# Shaping an antibody against an XRE family regulator

The target is an XRE family transcriptional regulator from Methylobacterium, possibly just one domain of it: MAGQPATDVDVRIGGRISAARIRARLTQRTVAAEIGVTAAQLQKYEKGTNRISGVALSIIAKLTGAPIASFFDVPETPAPLTARQTVDRAREHLLQAADLYVEARLVAGDVDSPRTLALVSEAA

The starting binder is an antibody Fv: VH: QVQLVQSGSELKKPGASVKVSCKASEYTFTEGAINWVKQAPGQGFEWMGWIDAYSGEPTYAQGFTGRFVFSLDTSVSTAYLQISSLKAEDTATYYCANQDSTYLAYWGQGTTVTVSS VL: DVVMTQTPPSLPVNPGEPASISCRSSQSLDPNSPFQTFHWYLQKPGQSPQLLIYKISNRFSGVPDRFSGSGSGTDFTLKISWVEAEDVGVYFCSQTIQATETFGGGTKLEIK

Modelled complex:
């Protein structure tokens, strides 16, 4: 499924990857080597133009010491949105993030099944 | 082996600007990072920050977020430190250093900037 | 802000004698943390700094085995099992915590 357009979720996740990497004082080359990709490919992940795999994300979490949940949106108490808009927005974000989180957990050896979605909701 | 060659020492007046170059060789420049370190006369080191050579994204230490600009020209494998509105307290030797992983493996020879009236 | 305290500030040593340099940090270093690292550098007279020991105890390429590093938490030590004339210079510790690098004030090693 190469060539899928980036979403706003991919851009925000990429930005958090970049921030965690910089906080850990790691270059794009170092992180790219650890996840088995080129620096160009990592830059695309960080800009959100390509979707990162759960495997790569789990490695980045370990390498940077950032909790894997910290790369995902955490619903906030929105003042300007209606209750319906808030639910719709949160559901969209949760669905996109859950696929990555479940994949990362399964690759990391966490054998918990779909209850991982509940864990993402709890991190919110 | 990795080499970093810096531009020559500079004598400047207060209020002027200076641009120090740091040319890298013997490694793929865009795969590393360049750190800048200040050593005032008779003093220890102050870390000024770093720039990722692939992304071109600078990060500045507290105290170096104003008059100091890190930049790159990847076509000639060169990093730059620009200091504007020079003050007497900017008199120092400035080093660039290649960051490998999280440590400063190789250092340039230093560029002494002297700011005097 | 991390404060690094090196002792002694000056260390005169006869050739062939051991030397020990201490570095104490105001913030405890956890060596299992990916954010936290500790290094030793040497600046010989008239030269730029050179890396000696990275990540507490690893000798950098070309560094003689008479140099060793150790420590944990807030206390770190660089040891020279026997000093040679070429070892003169200023030794600096450094600590990296969360994108910030901090250097110690230096220890000047001299031949008596």
């Amino acid at each position: 499924m190469a060539g899928q357009p980036a979403t706003d979720v991919d851009v925000r996740i990429g930005g958090r990857i970049s921030a965690a990497r910089i906080r850990a004082r790691l270059t794009q080359r170092t992180v790219a080597a650890e996840i088995g990709v080129t620096a160009a490919q990592l830059q695309k992940y960080e800009k959100g133009t390509n979707r990162i795999s759960g495997v790569a994300l789990s490695i980045i979490a370990k390498l940077t010491g950032a909790p894997i949940a910290s790369f995902f949106d955490v619903p906030e108490t929105p003042a300007p949105l209606t209750a319906r808009q808030t639910v719709d927005r949160a559901r969209e974000h949760l669905l996109q993030a859950a696929d990555l989180y479940v994949e990362a957990r399964l690759v990391a050896g966490d054998v918990d099944s779909p209850r991982t979605l509940a864990l993402v909701s709890e991190a919110a | 082996q990795v080499q970093l060659v810096q531009s020559g020492s500079e004598l400047k007046k207060p209020g002027a600007s200076v641009k120090v170059s740091c040319k890298a060789s013997e490694y793929t420049f865009t795969e590393g990072a360049i750190n800048w370190v200040k050593q005032a006369p008779g003093q220890g080191f102050e870390w000024m920050g770093w720039i990722d050579a692939y992304s071109g994204e600078p990060t500045y230490a507290q105290g170096f977020t104003g008059r100091f600009v890190f930049s790159l020209d990847t076509s000639v494998s060169t990093a730059y430190l620009q200091i504007s509105s020079l003050k007497a307290e900017d008199t120092a030797t400035y080093y660039c250093a290649n960051q490998d992983s999280t440590y400063l493996a190789y250092w340039g020879q230093g560029t002494t900037v002297t700011v005097s009236s | 802000d991390v404060v690094m305290t090196q002792t002694p500030p000056s260390l005169p040593v006869n050739p062939g004698e051991p030397a020990s340099i201490s570095c104490r940090s105001s913030q405890s270093l956890d060596p299992n943390s990916p954010f936290q690292t500790f290094h030793w550098y040497l600046q010989k007279p008239g030269q730029s700094p050179q890396l000696l020991i990275y990540k507490i105890s690893n000798r950098f390429s070309g560094v003689p085995d008479r140099f060793s590093g150790s420590g944990s938490g807030t206390d770190f030590t660089l040891k020279i099992s026997w000093v040679e004339a070429e070892d003169v210079g200023v030794y600096f510790c450094s600590q990296t915590i969360q994108a910030t690098e901090t250097f110690g004030g230096g220890t000047k090693l001299e031949i008596k």

The site centres on a target loop, R25 to T27, and the helical residues flanking it, R21 to A24 and Q28 to T30. A39 and Q43 lie at one edge, and K62 to G65 at another. Binder residues carry the prefix H: (heavy chain) or L: (light chain) and are numbered sequentially along each chain, while target residues have no prefix.

At the start, R25 lies against H:W47 and H:W50, hydrogen-bonds to H:N35 and H:Q99, and forms a salt bridge with L:E101. All structures and binding effects here are predictions from modelled interfaces, not measurements.

## Variant 1

Q: H:S55 in CDR-H2 only grazes Q28 and Q43. What does H:S55->G do?

A: The mutation is predicted to be harmless, and the starting design remains the running best. Glycine stays at the fringe of the same residues, while the backbone of H:T30 gains a hydrogen bond to R29. The serine side chain probably contributes little.

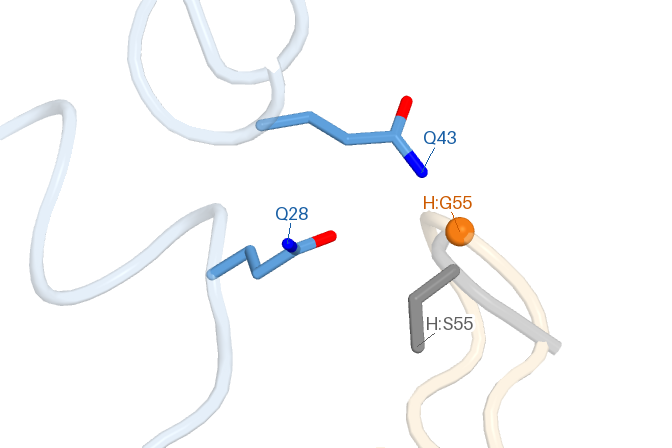
H:S55->G near Q28 and Q43, with the old side chain in gray, the new one in orange and target residues in blue. Each close-up shows one of several predicted models, with close polar atoms joined by dashes; the text follows the consensus of the predictions, so the two can differ.

## Variant 2

Q: H:D52 in CDR-H2 forms a salt bridge with R21, rests against T27 and hydrogen-bonds to the Q28 backbone. How does H:D52->Y fare?

A: It is predicted to be severely damaging and is dropped. The complex cannot be modelled with confidence, so there are no new contacts to read. Tyrosine removes the charge that pairs with R21, and its ring may be too large for the space.

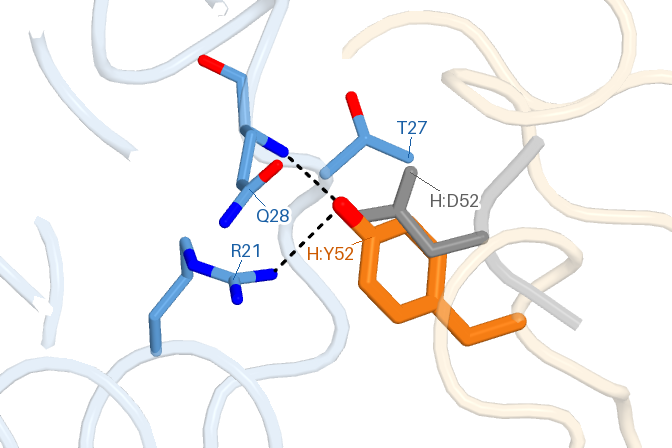
H:D52->Y with R21, T27 and Q28.

## Variant 3

Q: H:G32 in CDR-H1 brushes T27. What follows from H:G32->A?

A: It is predicted to be tolerated, leaving the running best unchanged. Alanine meets T27 just as lightly, so there seems to be room for a methyl group but little for it to grip.

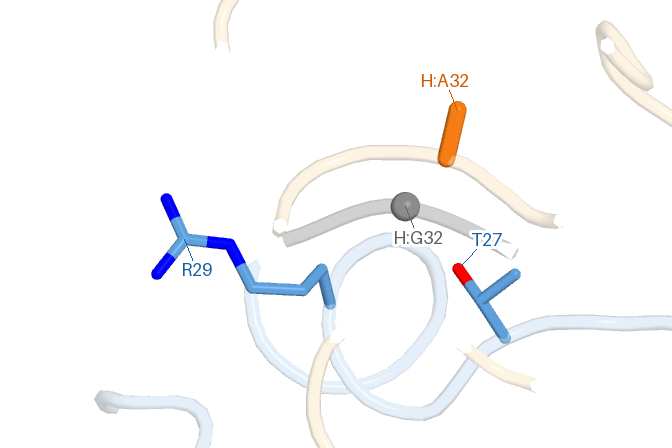
H:G32->A with T27 and R29.

## Variant 4

Q: H:S101 in CDR-H3 makes marginal contact with R25. What is the effect of H:S101->I?

A: The variant ranks about level with the running best and is not kept. Isoleucine also only skims R25. A hydrophobic side chain generally pays off when it is buried, and this one apparently is not.

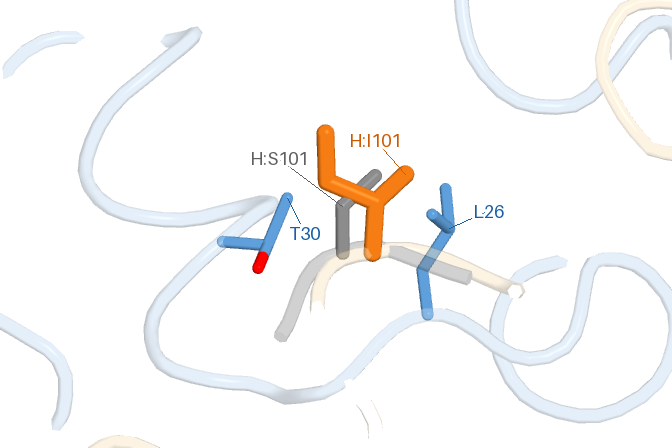
H:S101->I with L26 and T30.

## Variant 5

Q: H:Q99 in CDR-H3 hydrogen-bonds to both the side chain and the backbone of R25. What happens with H:Q99->E?

A: It is expected to hurt and is discarded. No reliable binding arrangement emerges. Although a negative charge might seem to suit arginine, glutamate lacks glutamine's ability to donate a hydrogen bond, which the R25 backbone may require. L:E101 also already supplies a countercharge.

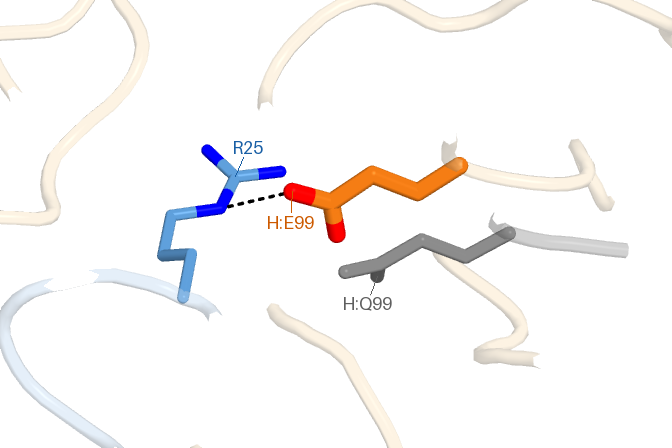
H:Q99->E with R25.

## Variant 6

Q: H:G32 and H:S101 lie at the margins of T27 and R25, respectively. What comes of H:G32->A + H:S101->R?

A: The pair is predicted to be harmless, and neither mutation is carried forward. Alanine still grazes T27, while arginine reaches E34 and forms a salt bridge. That bridge brings no evident gain, perhaps because water competes well for charges at the edge of an interface.

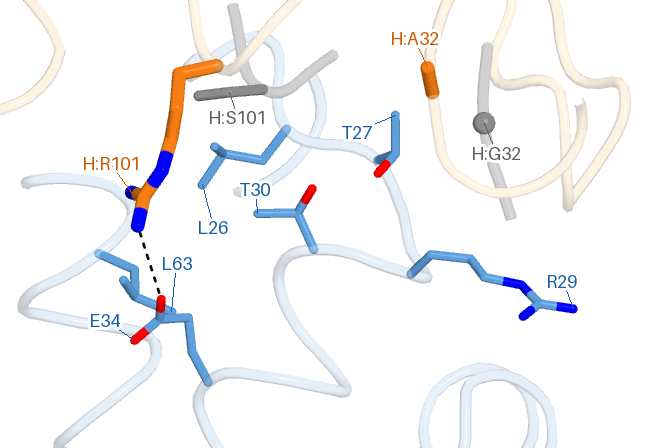
H:G32->A + H:S101->R with L26, T27, R29, T30, E34 and L63.

## Variant 7

Q: The ring of H:Y54 in CDR-H2 lies against A39 and A40. How does H:Y54->S compare?

A: It is expected to help and becomes the running best. Serine gives up the alanine contacts, nestles against Q28 and hydrogen-bonds to it. H:D52 also comes to rest against Q28, and the H:S55 backbone gains a hydrogen bond to it. A small polar side chain probably lets the loop settle closer to this glutamine.

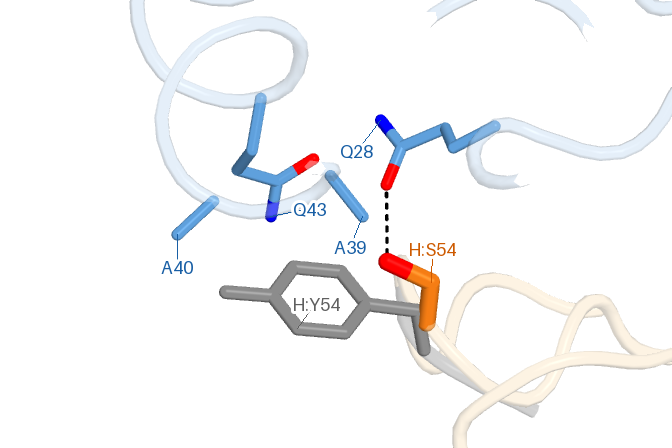
H:Y54->S with Q28, A39, A40 and Q43.

## Variant 8

Q: H:S54 now sits against Q28 and hydrogen-bonds to it. What does H:S54->L bring?

A: It ranks lower, so serine stays. Leucine contacts Q28 and A39, but the hydrogen bonds to Q28 from position 54 and the H:S55 backbone disappear. Both leucine and tyrosine reach A39 yet trail serine, suggesting that a close polar fit matters more here than covering hydrophobic surface.

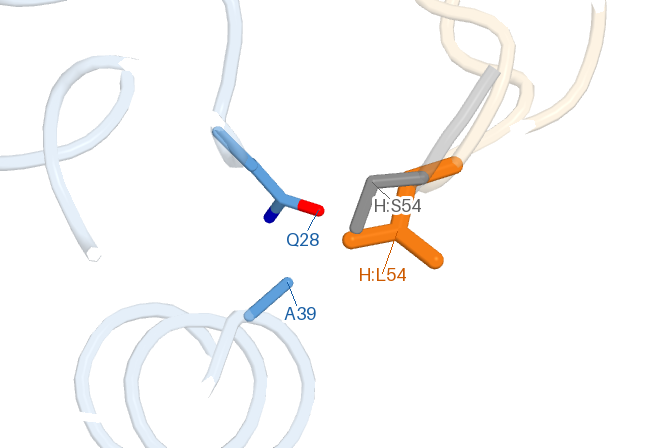
H:S54->L with Q28 and A39.

## Variant 9

Q: L:T37 in CDR-L1 has no lasting contact with the target. What is the result of L:T37->D?

A: It is predicted to be strongly advantageous and joins H:Y54->S in the running best. Aspartate makes no steady contact either, but the binder shifts on the target. The H:T28 backbone gains a hydrogen bond to R29, and H:E31 pairs backbone to backbone with Q28 and R29. H:D52 loses its contacts with T27 and Q28.

The gain appears indirect, possibly arising from the closer fit of CDR-H1. The contacts do not reveal how this light-chain mutation causes the shift.

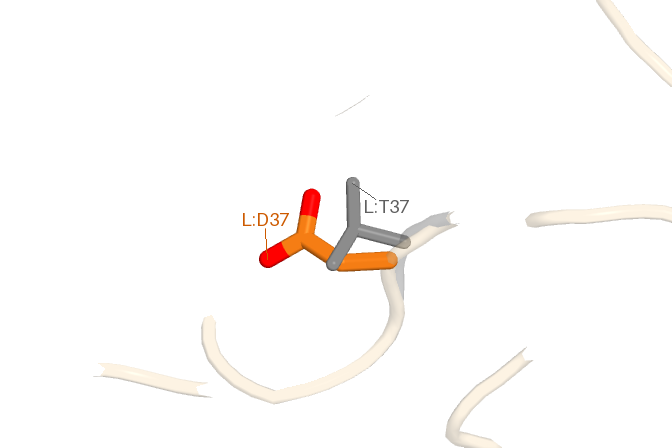
L:T37->D with the old binder laid onto the new pose and no target residue close enough to draw.

## Variant 10

Q: L:D30, also in CDR-L1, is likewise out of regular contact with the target. Where does L:D30->N lead?

A: It is predicted to be harmful and is set aside. Asparagine has no steady target contact either, so the contacts leave the result unexplained. The aspartate might support the loop's shape or give longer-range attraction to this arginine-rich site.

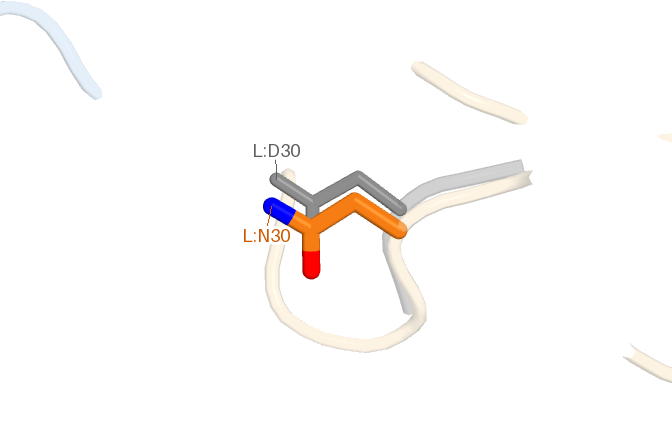
L:D30->N with the old binder laid onto the new pose and no target residue near enough to show.

## Variant 11

Q: H:A33 in CDR-H1 lightly touches T27, and H:T102 in CDR-H3 has no consistent target partner. How does H:A33->G + H:T102->M perform?

A: The variant ranks higher, and both mutations enter the running best. Glycine still grazes T27, while methionine leans against L26. H:Q99 now fits closely against R25 and T27, and the L:A99 backbone gains a hydrogen bond to R25.

Methionine's long, flexible, nonpolar side chain plausibly suits the leucine, and glycine may make room for a closer approach. Neither mutation is tested alone, so the credit cannot be divided.

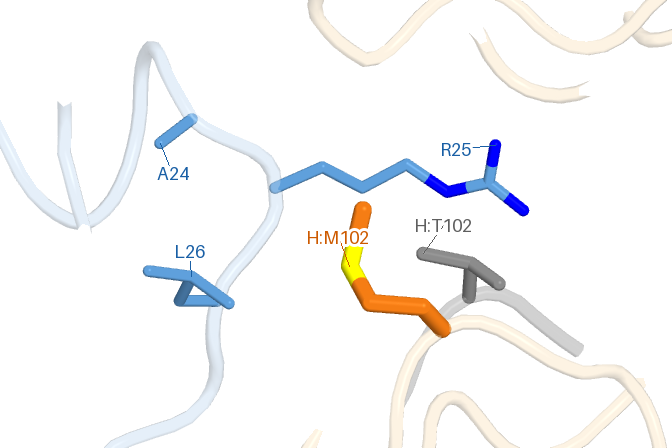
H:T102->M with A24, R25 and L26.

## Variant 12

Q: In the running best, H:S101 just brushes T30. What does H:S101->T change?

A: It is predicted to be tolerated, without displacing serine. Threonine keeps no steady target contact. Together with the isoleucine and arginine results, this suggests that the interface depends little on this side chain.

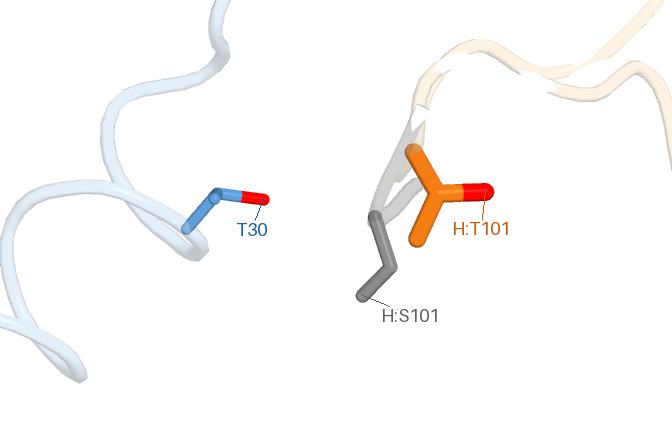
H:S101->T with T30.

## Variant 13

Q: H:T30 in CDR-H1 makes glancing contact with Q28. What about H:T30->D?

A: The ranking is essentially unchanged, and threonine is retained. Aspartate stays at the margin of Q28 and forms no salt bridge. Added negative charge is evidently not helpful everywhere, even near several arginines.

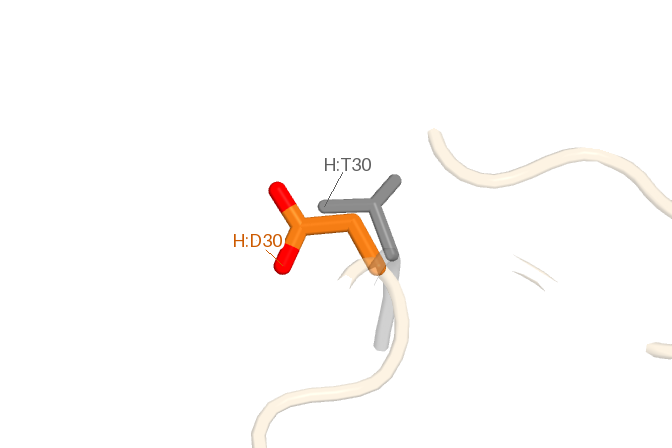
H:T30->D, with no target residue close enough to draw.

## Variant 14

Q: In CDR-H1, H:G32 skims T27 and R29, and H:N35 hydrogen-bonds to R25. What is the effect of H:G32->Y + H:N35->S?

A: The pair is expected to hurt badly and is rejected. Tyrosine only grazes T27, and serine loses the hydrogen bond to R25. The H:T28 backbone bond to R29 also goes, as do H:E31's backbone pairing with Q28 and its close fit against R29.

Serine may be too short to reach R25, and tyrosine may distort the loop where the smaller alanine was tolerated earlier. Either or both could be responsible.

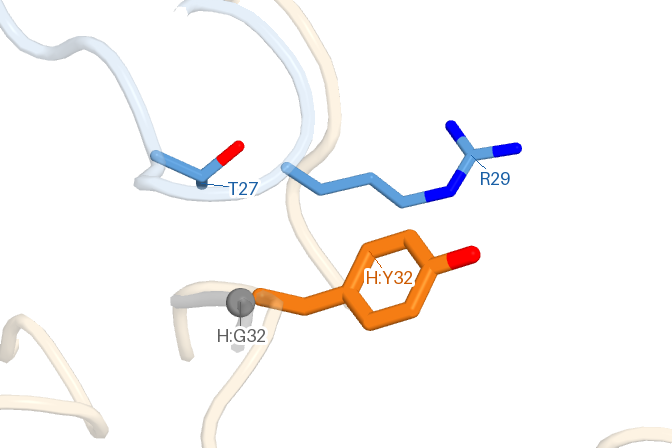
H:G32->Y with T27 and R29.

## What does this target want from a binder?

The best design overall is variant 11, carrying H:A33->G + H:Y54->S + H:T102->M + L:T37->D. It ranks far higher than the start, and its interface is predicted with confidence.

Its sequence is: VH: QVQLVQSGSELKKPGASVKVSCKASEYTFTEGGINWVKQAPGQGFEWMGWIDASSGEPTYAQGFTGRFVFSLDTSVSTAYLQISSLKAEDTATYYCANQDSMYLAYWGQGTTVTVSS VL: DVVMTQTPPSLPVNPGEPASISCRSSQSLDPNSPFQDFHWYLQKPGQSPQLLIYKISNRFSGVPDRFSGSGSGTDFTLKISWVEAEDVGVYFCSQTIQATETFGGGTKLEIK

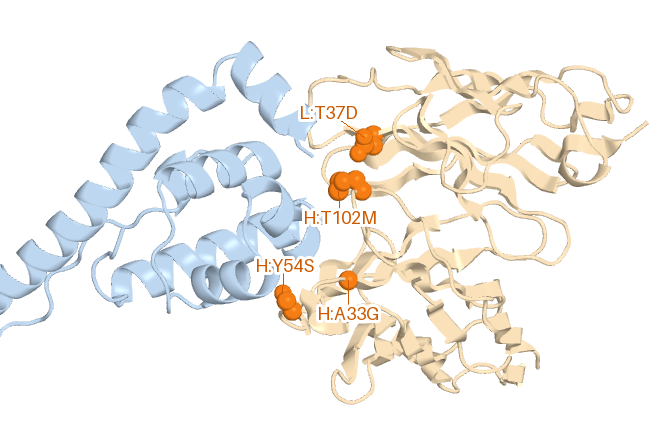
The whole final complex, with the target in pale blue, the binder in pale orange and side chains that differ from the start as orange spheres.

The predictions favor a binder that encloses R25. H:W47 and H:W50 provide aromatic walls, L:E101 supplies the countercharge, and H:N35, H:Q99 and the L:A99 backbone provide hydrogen bonds.

Beside that centre, they favor an aspartate at H:52 to pair with R21 and a small polar residue at H:54, where the final serine hydrogen-bonds to R21 and rests against Q28. CDR-H1 lies along Q28 and R29, held by backbone hydrogen bonds and a salt bridge from H:E31 to R29. Nonpolar contacts complete the modelled interface: H:W50 meets I22, L:F35 covers L63 to G65, and H:M102, introduced with H:G33, meets L26. Aspartates at L:30 and L:37 are favored despite having no steady target contact.

The predictions argue against bulk at H:54, tyrosine at H:52, glutamate at H:99, asparagine at L:30, and the combination of H:Y32 with H:S35. The substitutions tried at H:30, H:55 and H:101 make little predicted difference.